# Binder substitutions at the surface of an Arm DNA-binding domain

The target was an Arm DNA-binding domain-containing protein from Sphingomonadaceae.

Target sequence: MVLTDTAIRNAKPADKPYKVTDSQGLYLLVNPRGSKLWRIKYRIDGVERKLSLGAYPEITLAEARAARDVKRRSKGTPDRRRRGTPFSDNMMLVC

Starting minibinder sequence: SKEYEEISQLMMDVLDERRADPKKYLKSDSMYDAVDKAQVILARYGMDLDALMKDKKFLRDFKNLVKLISKGDYTKKEKKLLKMLDEVLQ

Predicted starting complex, target first:
Amino acid sequence: MVLTDTAIRNAKPADKPYKVTDSQGLYLLVNPRGSKLWRIKYRIDGVERKLSLGAYPEITLAEARAARDVKRRSKGTPDRRRRGTPFSDNMMLVC
Amino acid sequence: SKEYEEISQLMMDVLDERRADPKKYLKSDSMYDAVDKAQVILARYGMDLDALMKDKKFLRDFKNLVKLISKGDYTKKEKKLLKMLDEVLQ
């Protein structure tokens, strides 16, 4: 039911993306190339939506849970607690 | 803003949908890599939608990625996203 740090570390990439669920809408998206992305699934007026919280391990399980709890009390607030690594401009689009 | 939230939602949705059926949509390693990098960059902005919308290079690259992976056969969400991105980039 709930995630552990061990389960996250041991989550291996598969041929398709898959989700590892914590609780209260928090899940980790595990992509085939190995990225692990925190998201919240929630509903507004019956419509399911999702919100990105950051990437593991830059955002820890505890930080993801804290961000989920903040979102549940209010609308999404920009995350300013970890302003270390700048967003990469290395996205290379090749075909 | 509601517009920024809609754009962010569509950006996540279009990549999620293309990645969910790679045999149909993502047929090369370079397209897989580009989609993965785009998802990582989008995730790192997190809830900072103002910063995301200021990153005009990323928004343009994202638009080009959608065009490449769709090969001109856009889904409804992709059409809406491209229109909204054009407005932000203009």
């Amino acid at each position: 039911m709930v995630l552990t740090d061990t389960a996250i570390r041991n989550a291996k990439p598969a041929d398709k993306p898959y989700k590892v669920t914590d609780s209260q809408g928090l899940y980790l998206l595990v992509n085939p190339r190995g990225s692990k992305l925190w998201r919240i699934k929630y509903r507004i007026d019956g419509v399911e939506r999702k919100l990105s919280l950051g990437a593991y391990p830059e955002i820890t399980l505890a930080e993801a849970r804290a961000a989920r709890d903040v979102k549940r009390r209010s609308k999404g607030t920009p995350d300013r607690r970890r302003r270390g690594t700048p967003f990469s401009d290395n996205m290379m689009l090749v075909c | 803003s509601k517009e920024y939230e809609e754009i962010s939602q569509l950006m996540m949705d279009v990549l999620d949908e293309r990645r969910a059926d790679p045999k149909k949509y993502l047929k090369s390693d370079s397209m897989y890599d580009a989609v993965d990098k785009a998802q990582v960059i989008l995730a790192r902005y997190g809830m900072d939608l103002d910063a995301l919308m200021k990153d005009k290079k990323f928004l343009r690259d994202f638009k080009n990625l959608v065009k490449l992976i769709s090969k001109g056969d856009y889904t409804k969400k992709e059409k809406k996203l491209l229109k909204m991105l054009d407005e932000v980039l203009q």

All structures and binding effects described here were computed rather than measured, and they may be mistaken.

## The surface around target Arg33 and Arg39

The first variant combined Ala20 to Ser, in binder helix 1, with Tyr32 to Ile, in helix 3, and was predicted to stabilize the complex. Ser20, like the alanine, only grazed target Lys16, while Ile32 took over the tyrosine's packing against target Arg33. The binder also shifted on the target. The contacts offered no clear reason for the gain, and neither substitution could be credited alone. Both were carried forward, and this variant became the baseline.

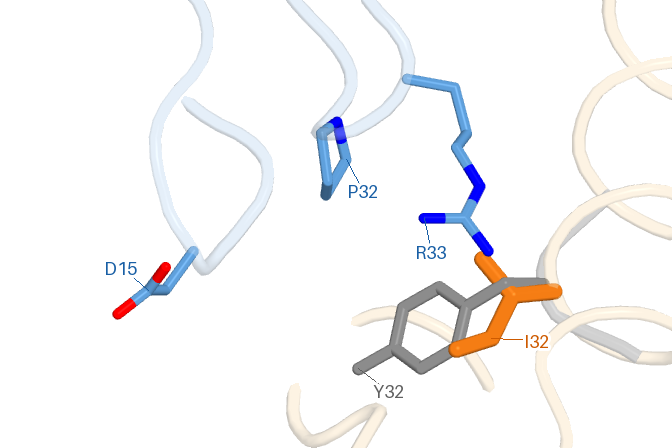
Tyr32 to Ile near target Asp15, Pro32 and Arg33, with the old side chain in gray, the new one in orange and target residues in blue. Only one of the repeated predictions is pictured each time, with dashes for its possible hydrogen bonds; the text goes by what most predictions agree on, which may be fewer bonds.

With Asp16 to Glu, in helix 1, the binder was predicted to bind less well. The glutamate kept the aspartate's salt bridges to target Arg39 and Lys50 and added packing on Lys50, while binder Arg19 gained contact with target Pro32. These contacts did not explain the loss, although a longer, more flexible side chain may have been costlier to hold in place.

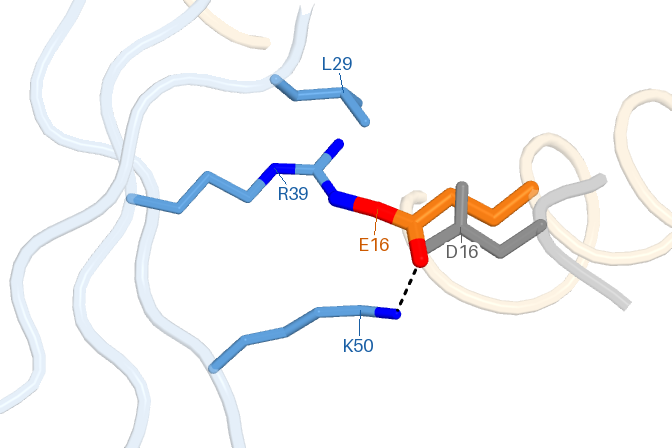
Asp16 to Glu with target Leu29, Arg39 and Lys50.

The computed verdict on Asp36 to Tyr, in helix 3, was greatly reduced binding. The aspartate had packed on target Arg33 and hydrogen-bonded to Ser35. The tyrosine lay against target Asn31, Pro32 and Arg33 without that bond, and the binder moved. Binder Asp29 lost its backbone hydrogen bond to target Arg33, and binder Arg19 lost its packing on target Asn31 and came near the like charge of target Arg39. The ring seemed to have gained its contacts at its neighbors' expense.

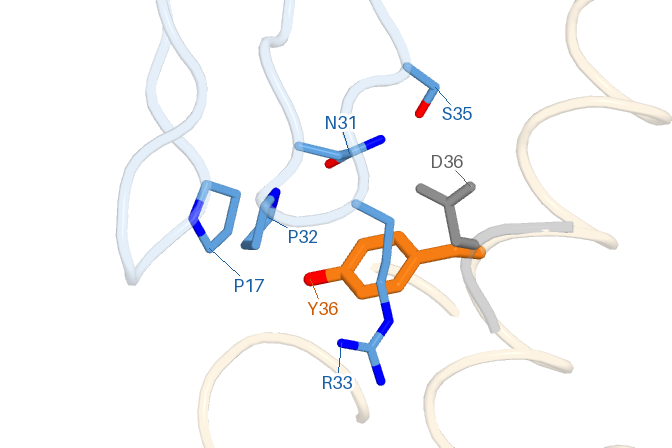
Asp36 to Tyr with target Pro17, Asn31, Pro32, Arg33 and Ser35.

When Asp36 to Ser was introduced, predicted affinity fell sharply. No reliable placement of the binder emerged, so the serine's contacts could not be assessed. Because serine is small and can form hydrogen bonds, excess bulk could not be the whole difficulty here. The aspartate's charge and reach beside target Arg33 and Ser35 probably mattered too.

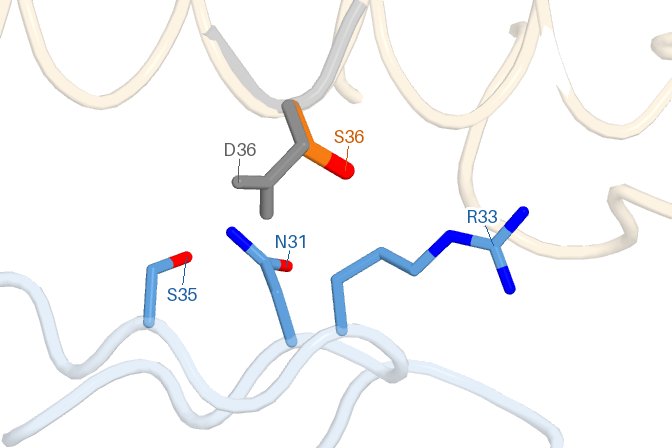
Asp36 to Ser, laid onto the baseline pose, with target Asn31, Arg33 and Ser35.

Asp33 to Pro, also in helix 3, was a predicted loss for binding. The salt bridge to target Arg33 gave way to simple packing, and binder Asp29 lost both its salt bridge and its backbone hydrogen bond to that arginine. Binder Arg19 newly touched target Pro32. Proline carries no charge and tends to distort helices, and either property could have loosened the hold on the target loop.

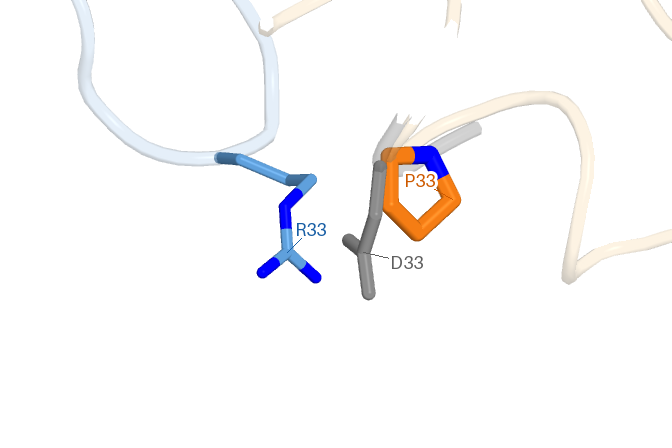
Asp33 to Pro with target Arg33.

Ile32 to Thr was computed to be affinity-neutral. Threonine packed on target Arg33 as isoleucine had, and binder Met47 picked up contact with target Phe87. Both side chains branch at the beta carbon, which suggested that a compact shape sufficed, whether or not it bore a hydroxyl. The baseline kept Ile32.

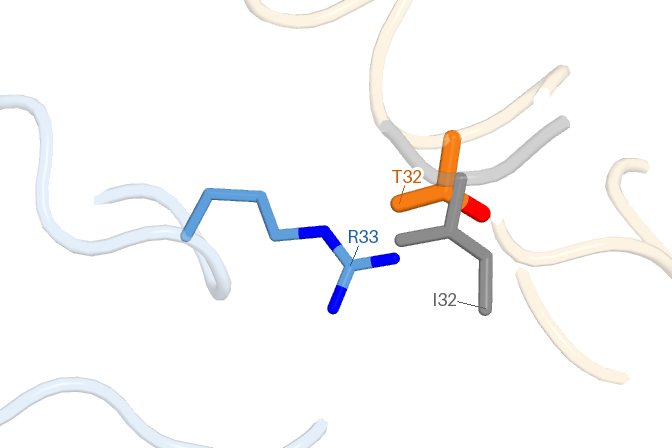
Ile32 to Thr with target Arg33.

Asp16 to Asn was predicted to destabilize the complex severely, and the modelling did not settle on a binding arrangement. Asparagine is nearly the size of aspartate but lacks the charge needed for salt bridges with target Arg39 and Lys50. Together with the milder loss for glutamate, this implied that charge mattered most at binder position 16, and length next.

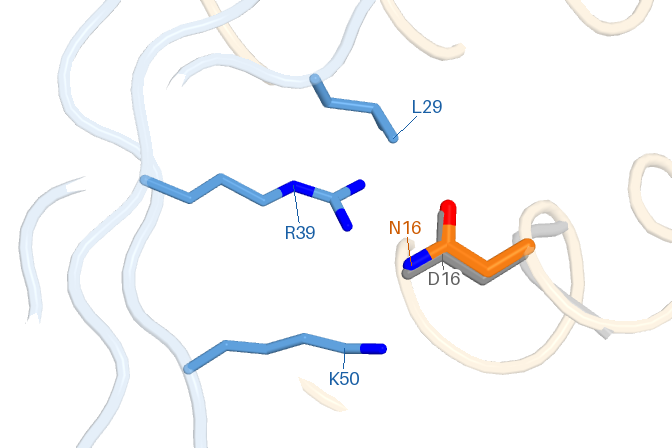
Asp16 to Asn, laid onto the baseline pose, with target Leu29, Arg39 and Lys50.

## Helix 3 along the target strands

As for Ala43 to Met, in helix 3, the binder ended up with far weaker predicted binding and no trustworthy pose. The alanine had packed on target Leu37 and Gly54, close enough for its backbone to hydrogen-bond with that of Gly54. So close an approach probably left no room for methionine.

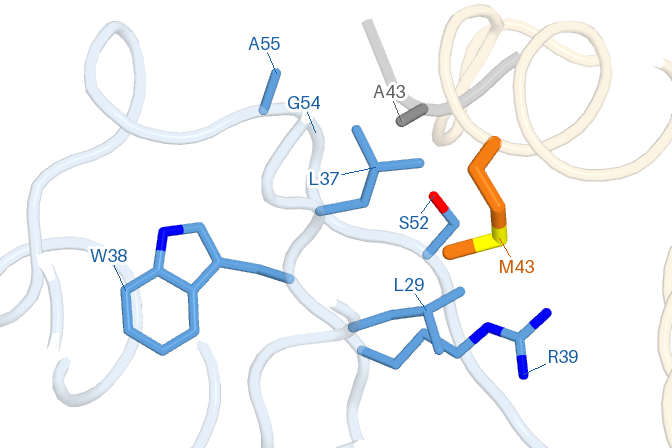
Ala43 to Met with target Leu29, Leu37, Trp38, Arg39, Ser52, Gly54 and Ala55.

The predicted verdict on Asp36 to Trp was much poorer binding. As with serine, the binder could not be placed with confidence. A small polar residue and both aromatic residues had now failed to replace the aspartate, consistent with a need for a short, acidic side chain beside target Arg33 and Ser35.

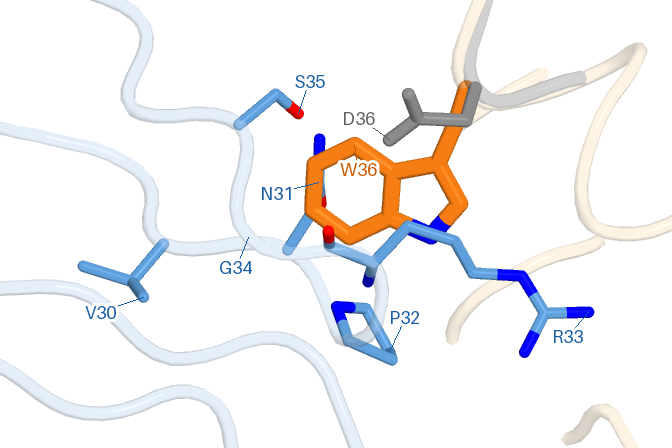
Asp36 to Trp, laid onto the baseline pose, with the target segment from Val30 to Ser35.

With Gln39 to Tyr, in helix 3, modelled affinity dropped steeply. The glutamine's hydrogen bond to target Asn31 was exchanged for packing on target Leu29, Asn31 and Leu37, and binder Arg19 traded its packing on target Asn31 for Pro32. A broader nonpolar contact apparently did not compensate for the loss of a well-placed amide.

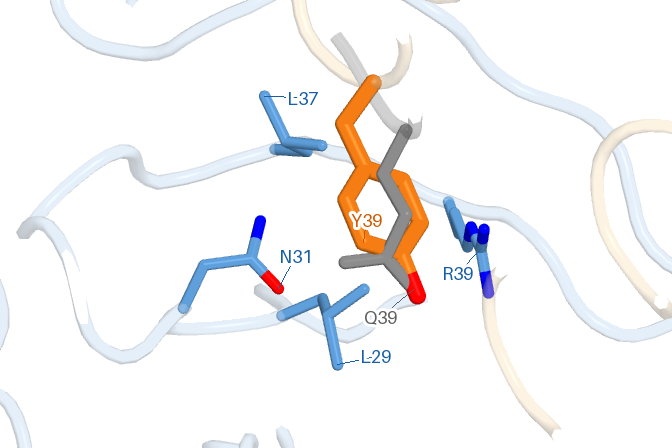
Gln39 to Tyr with target Leu29, Asn31, Leu37 and Arg39.

## The surface around target Lys50 and Ser52

Gln9 to Asp, in helix 1, was a predicted gain for binding. The aspartate retained the glutamine's packing on target Arg49 and its hydrogen bond to the Lys50 backbone, and added a salt bridge to Lys50. The binder shifted, with its Glu5 now hydrogen-bonding to target Tyr42 and pairing with target Lys71, and its Glu6 packing on target Arg49. Binder Asp16 gave up its bridge to target Lys50. The added negative charge plausibly suited this basic patch and helped seat the start of the helix. This variant became the baseline.

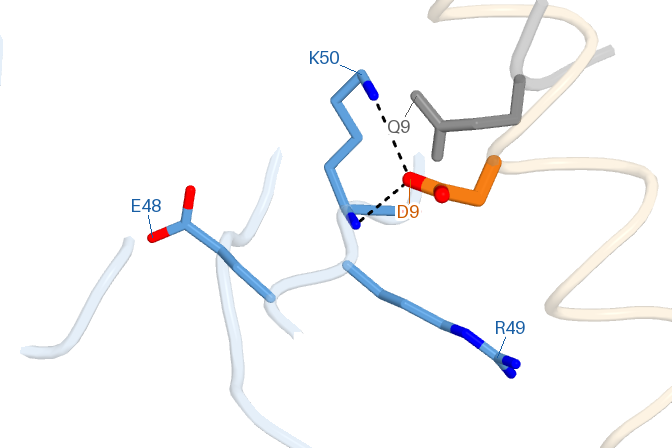
Gln9 to Asp with target Glu48, Arg49 and Lys50.

Leu42 to Met, in helix 3, was neutral for predicted affinity. Either side chain only brushed target Ser52. Elsewhere, binder Arg19 and Ala43 lost their packing on target Asn31 and Leu37, respectively, and binder Asp36 lost its hydrogen bond to target Ser35. That these losses carried no evident cost cautioned against resting an explanation on any single contact. Leu42 was retained.

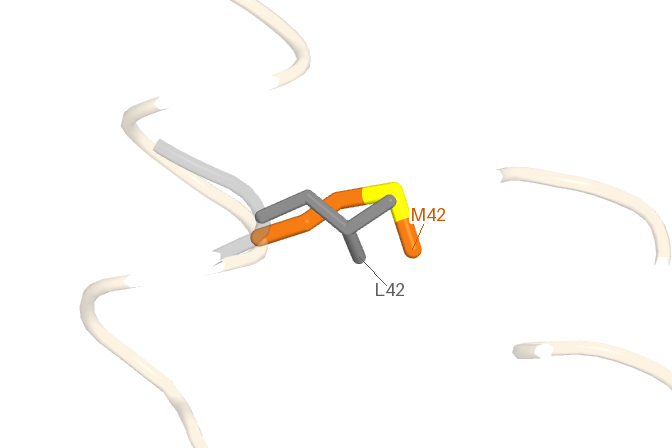
Leu42 to Met, with no target residue close enough to be drawn.

Asp13 to Tyr, in helix 1, strongly destabilized the modelled complex. The salt bridge to target Lys50 disappeared, the tyrosine found no consistent partner, and the binder changed position. Target Lys50 thus appeared to favor an acid here even with binder Asp9 present, though the ring's bulk may also have contributed.

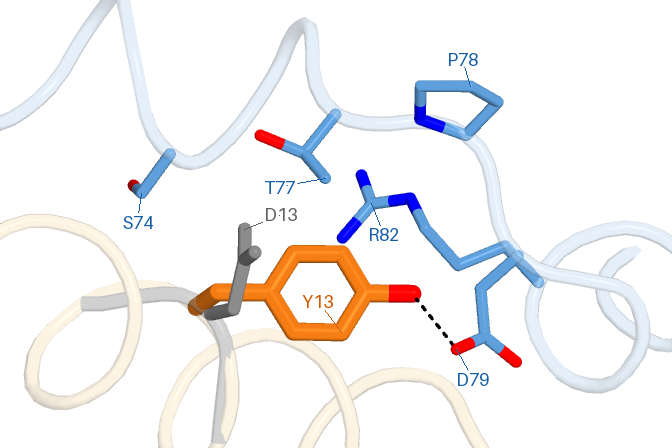
Asp13 to Tyr, with the old binder laid onto the new pose, near target Ser74, Thr77, Pro78, Asp79 and Arg82.

Given Asp9 to Val together with Asp36 to Glu, the binder was expected to bind far worse. Val9 scarcely reached target Lys50, forfeiting the aspartate's salt bridge, backbone hydrogen bond and packing on target Arg49. Glu36 made more extensive contact than Asp36, packing on target Asn31, Arg33 and Ser35 and hydrogen-bonding to Ser35 and the backbone from Arg33 to Ser35. Binder Asp16 regained its bridge to target Lys50, but binder Glu6, Arg19 and Met47 lost packing on target Arg49, Asn31 and Leu51, respectively. The missing polar contacts at position 9 were a plausible cause, but the substitutions were not tested separately, leaving the effect of Glu36 unresolved.

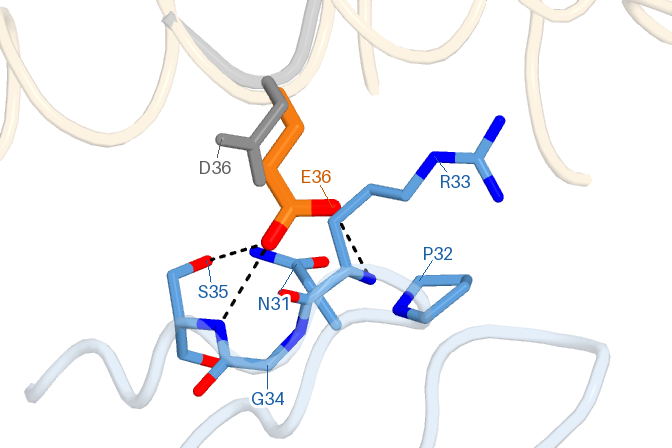
Asp36 to Glu with target Asn31, Pro32, Arg33, Gly34 and Ser35.

For Glu5 to Lys, near the start of helix 1, the computed verdict was a large reduction in binding. No dependable pose was obtained. The glutamate had hydrogen-bonded to target Tyr42 and formed a salt bridge with target Lys71, so reversing its charge probably turned attraction into repulsion.

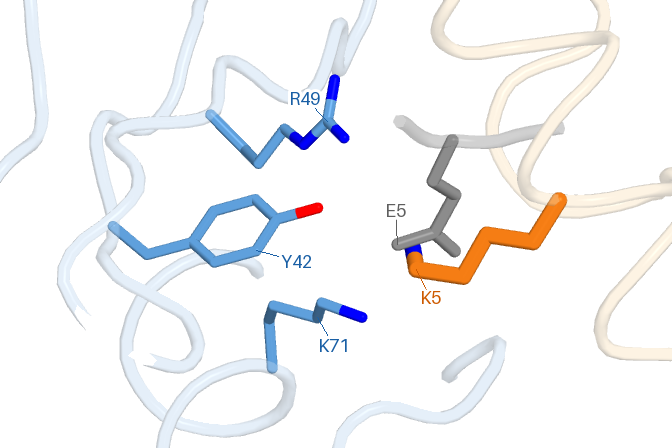
Glu5 to Lys with target Tyr42, Arg49 and Lys71.

## The target loops at Pro17 and Pro78

With Arg19 to Tyr, in helix 1, predicted affinity rose. The tyrosine packed on the same target residues as the arginine, Pro17, Asn31 and Pro32, and the pose shifted. The contacts alone therefore did not account for the gain. However, aromatic rings pack well against proline, and removing a positive charge may have helped on this basic surface. The variant was adopted as the baseline.

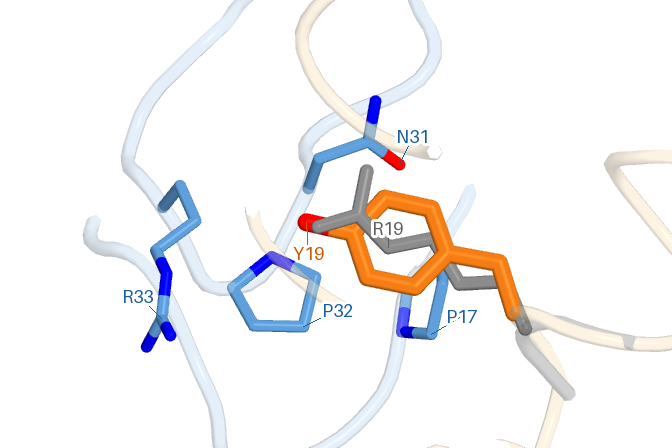
Arg19 to Tyr, with the old binder laid onto the new pose, near target Pro17, Asn31, Pro32 and Arg33.

Asp48 to Asn, in the loop after helix 3, brought essentially no change in predicted binding. The aspartate had only skimmed target Pro78 and Arg83, and the asparagine made no lasting contact as the binder shifted. Unlike the acid at binder position 16, this peripheral charge seemed dispensable. The baseline kept Asp48.

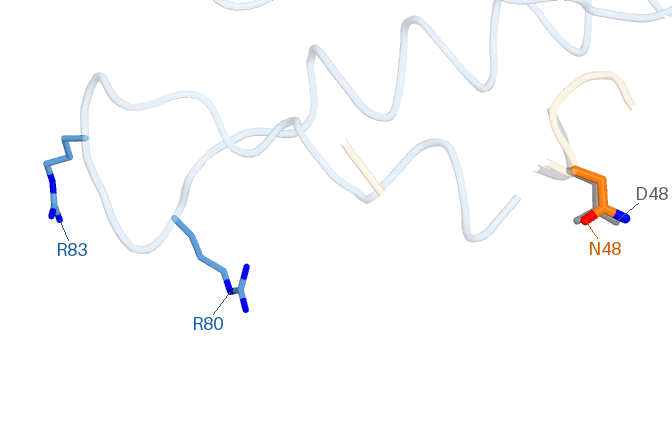
Asp48 to Asn with target Arg80 and Arg83.

## What the target favored in a binder

The best design carried Gln9 to Asp, Arg19 to Tyr, Ala20 to Ser and Tyr32 to Ile. It was predicted to bind far better than the starting design, and its interface was modelled with confidence.

Final minibinder sequence: SKEYEEISDLMMDVLDERYSDPKKYLKSDSMIDAVDKAQVILARYGMDLDALMKDKKFLRDFKNLVKLISKGDYTKKEKKLLKMLDEVLQ

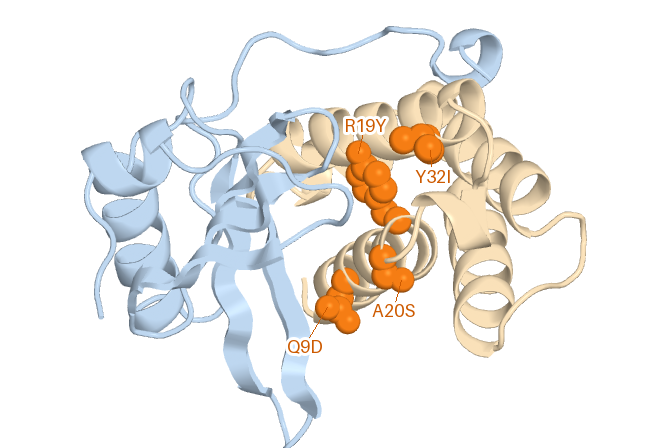
The whole final complex, with the target in pale blue, the binder in pale orange and side chains that differ from the start as orange spheres.

Above all, the predictions favored acidic binder residues facing the target's basic side chains. Along helix 1, Glu5 met target Lys71 and Tyr42, Asp9 and Asp13 met target Lys50, and Asp16 met target Arg39. On helix 3, Asp29, Asp33 and Asp36 gathered around target Arg33, although Asp29 was never varied.

Among uncharged binder positions, the predictions favored an aromatic ring at 19 against the target prolines, a hydrogen-bonding glutamine at 39 for target Asn31, and a very small residue at 43 beside target Leu37 and Gly54. Binder Met12 and Met47 supplied nonpolar packing around target Leu51 but went untested, while positions 32, 42 and 48 tolerated modest changes.

The changes to avoid, on these predictions, were removing or reversing the central negative charges, lengthening Asp16, placing proline at 33, and adding bulk at 36, 39 or 43. Additional contacts did not reliably help, and the modelled interface appeared to depend more on matching the charge and size of each side chain to its site.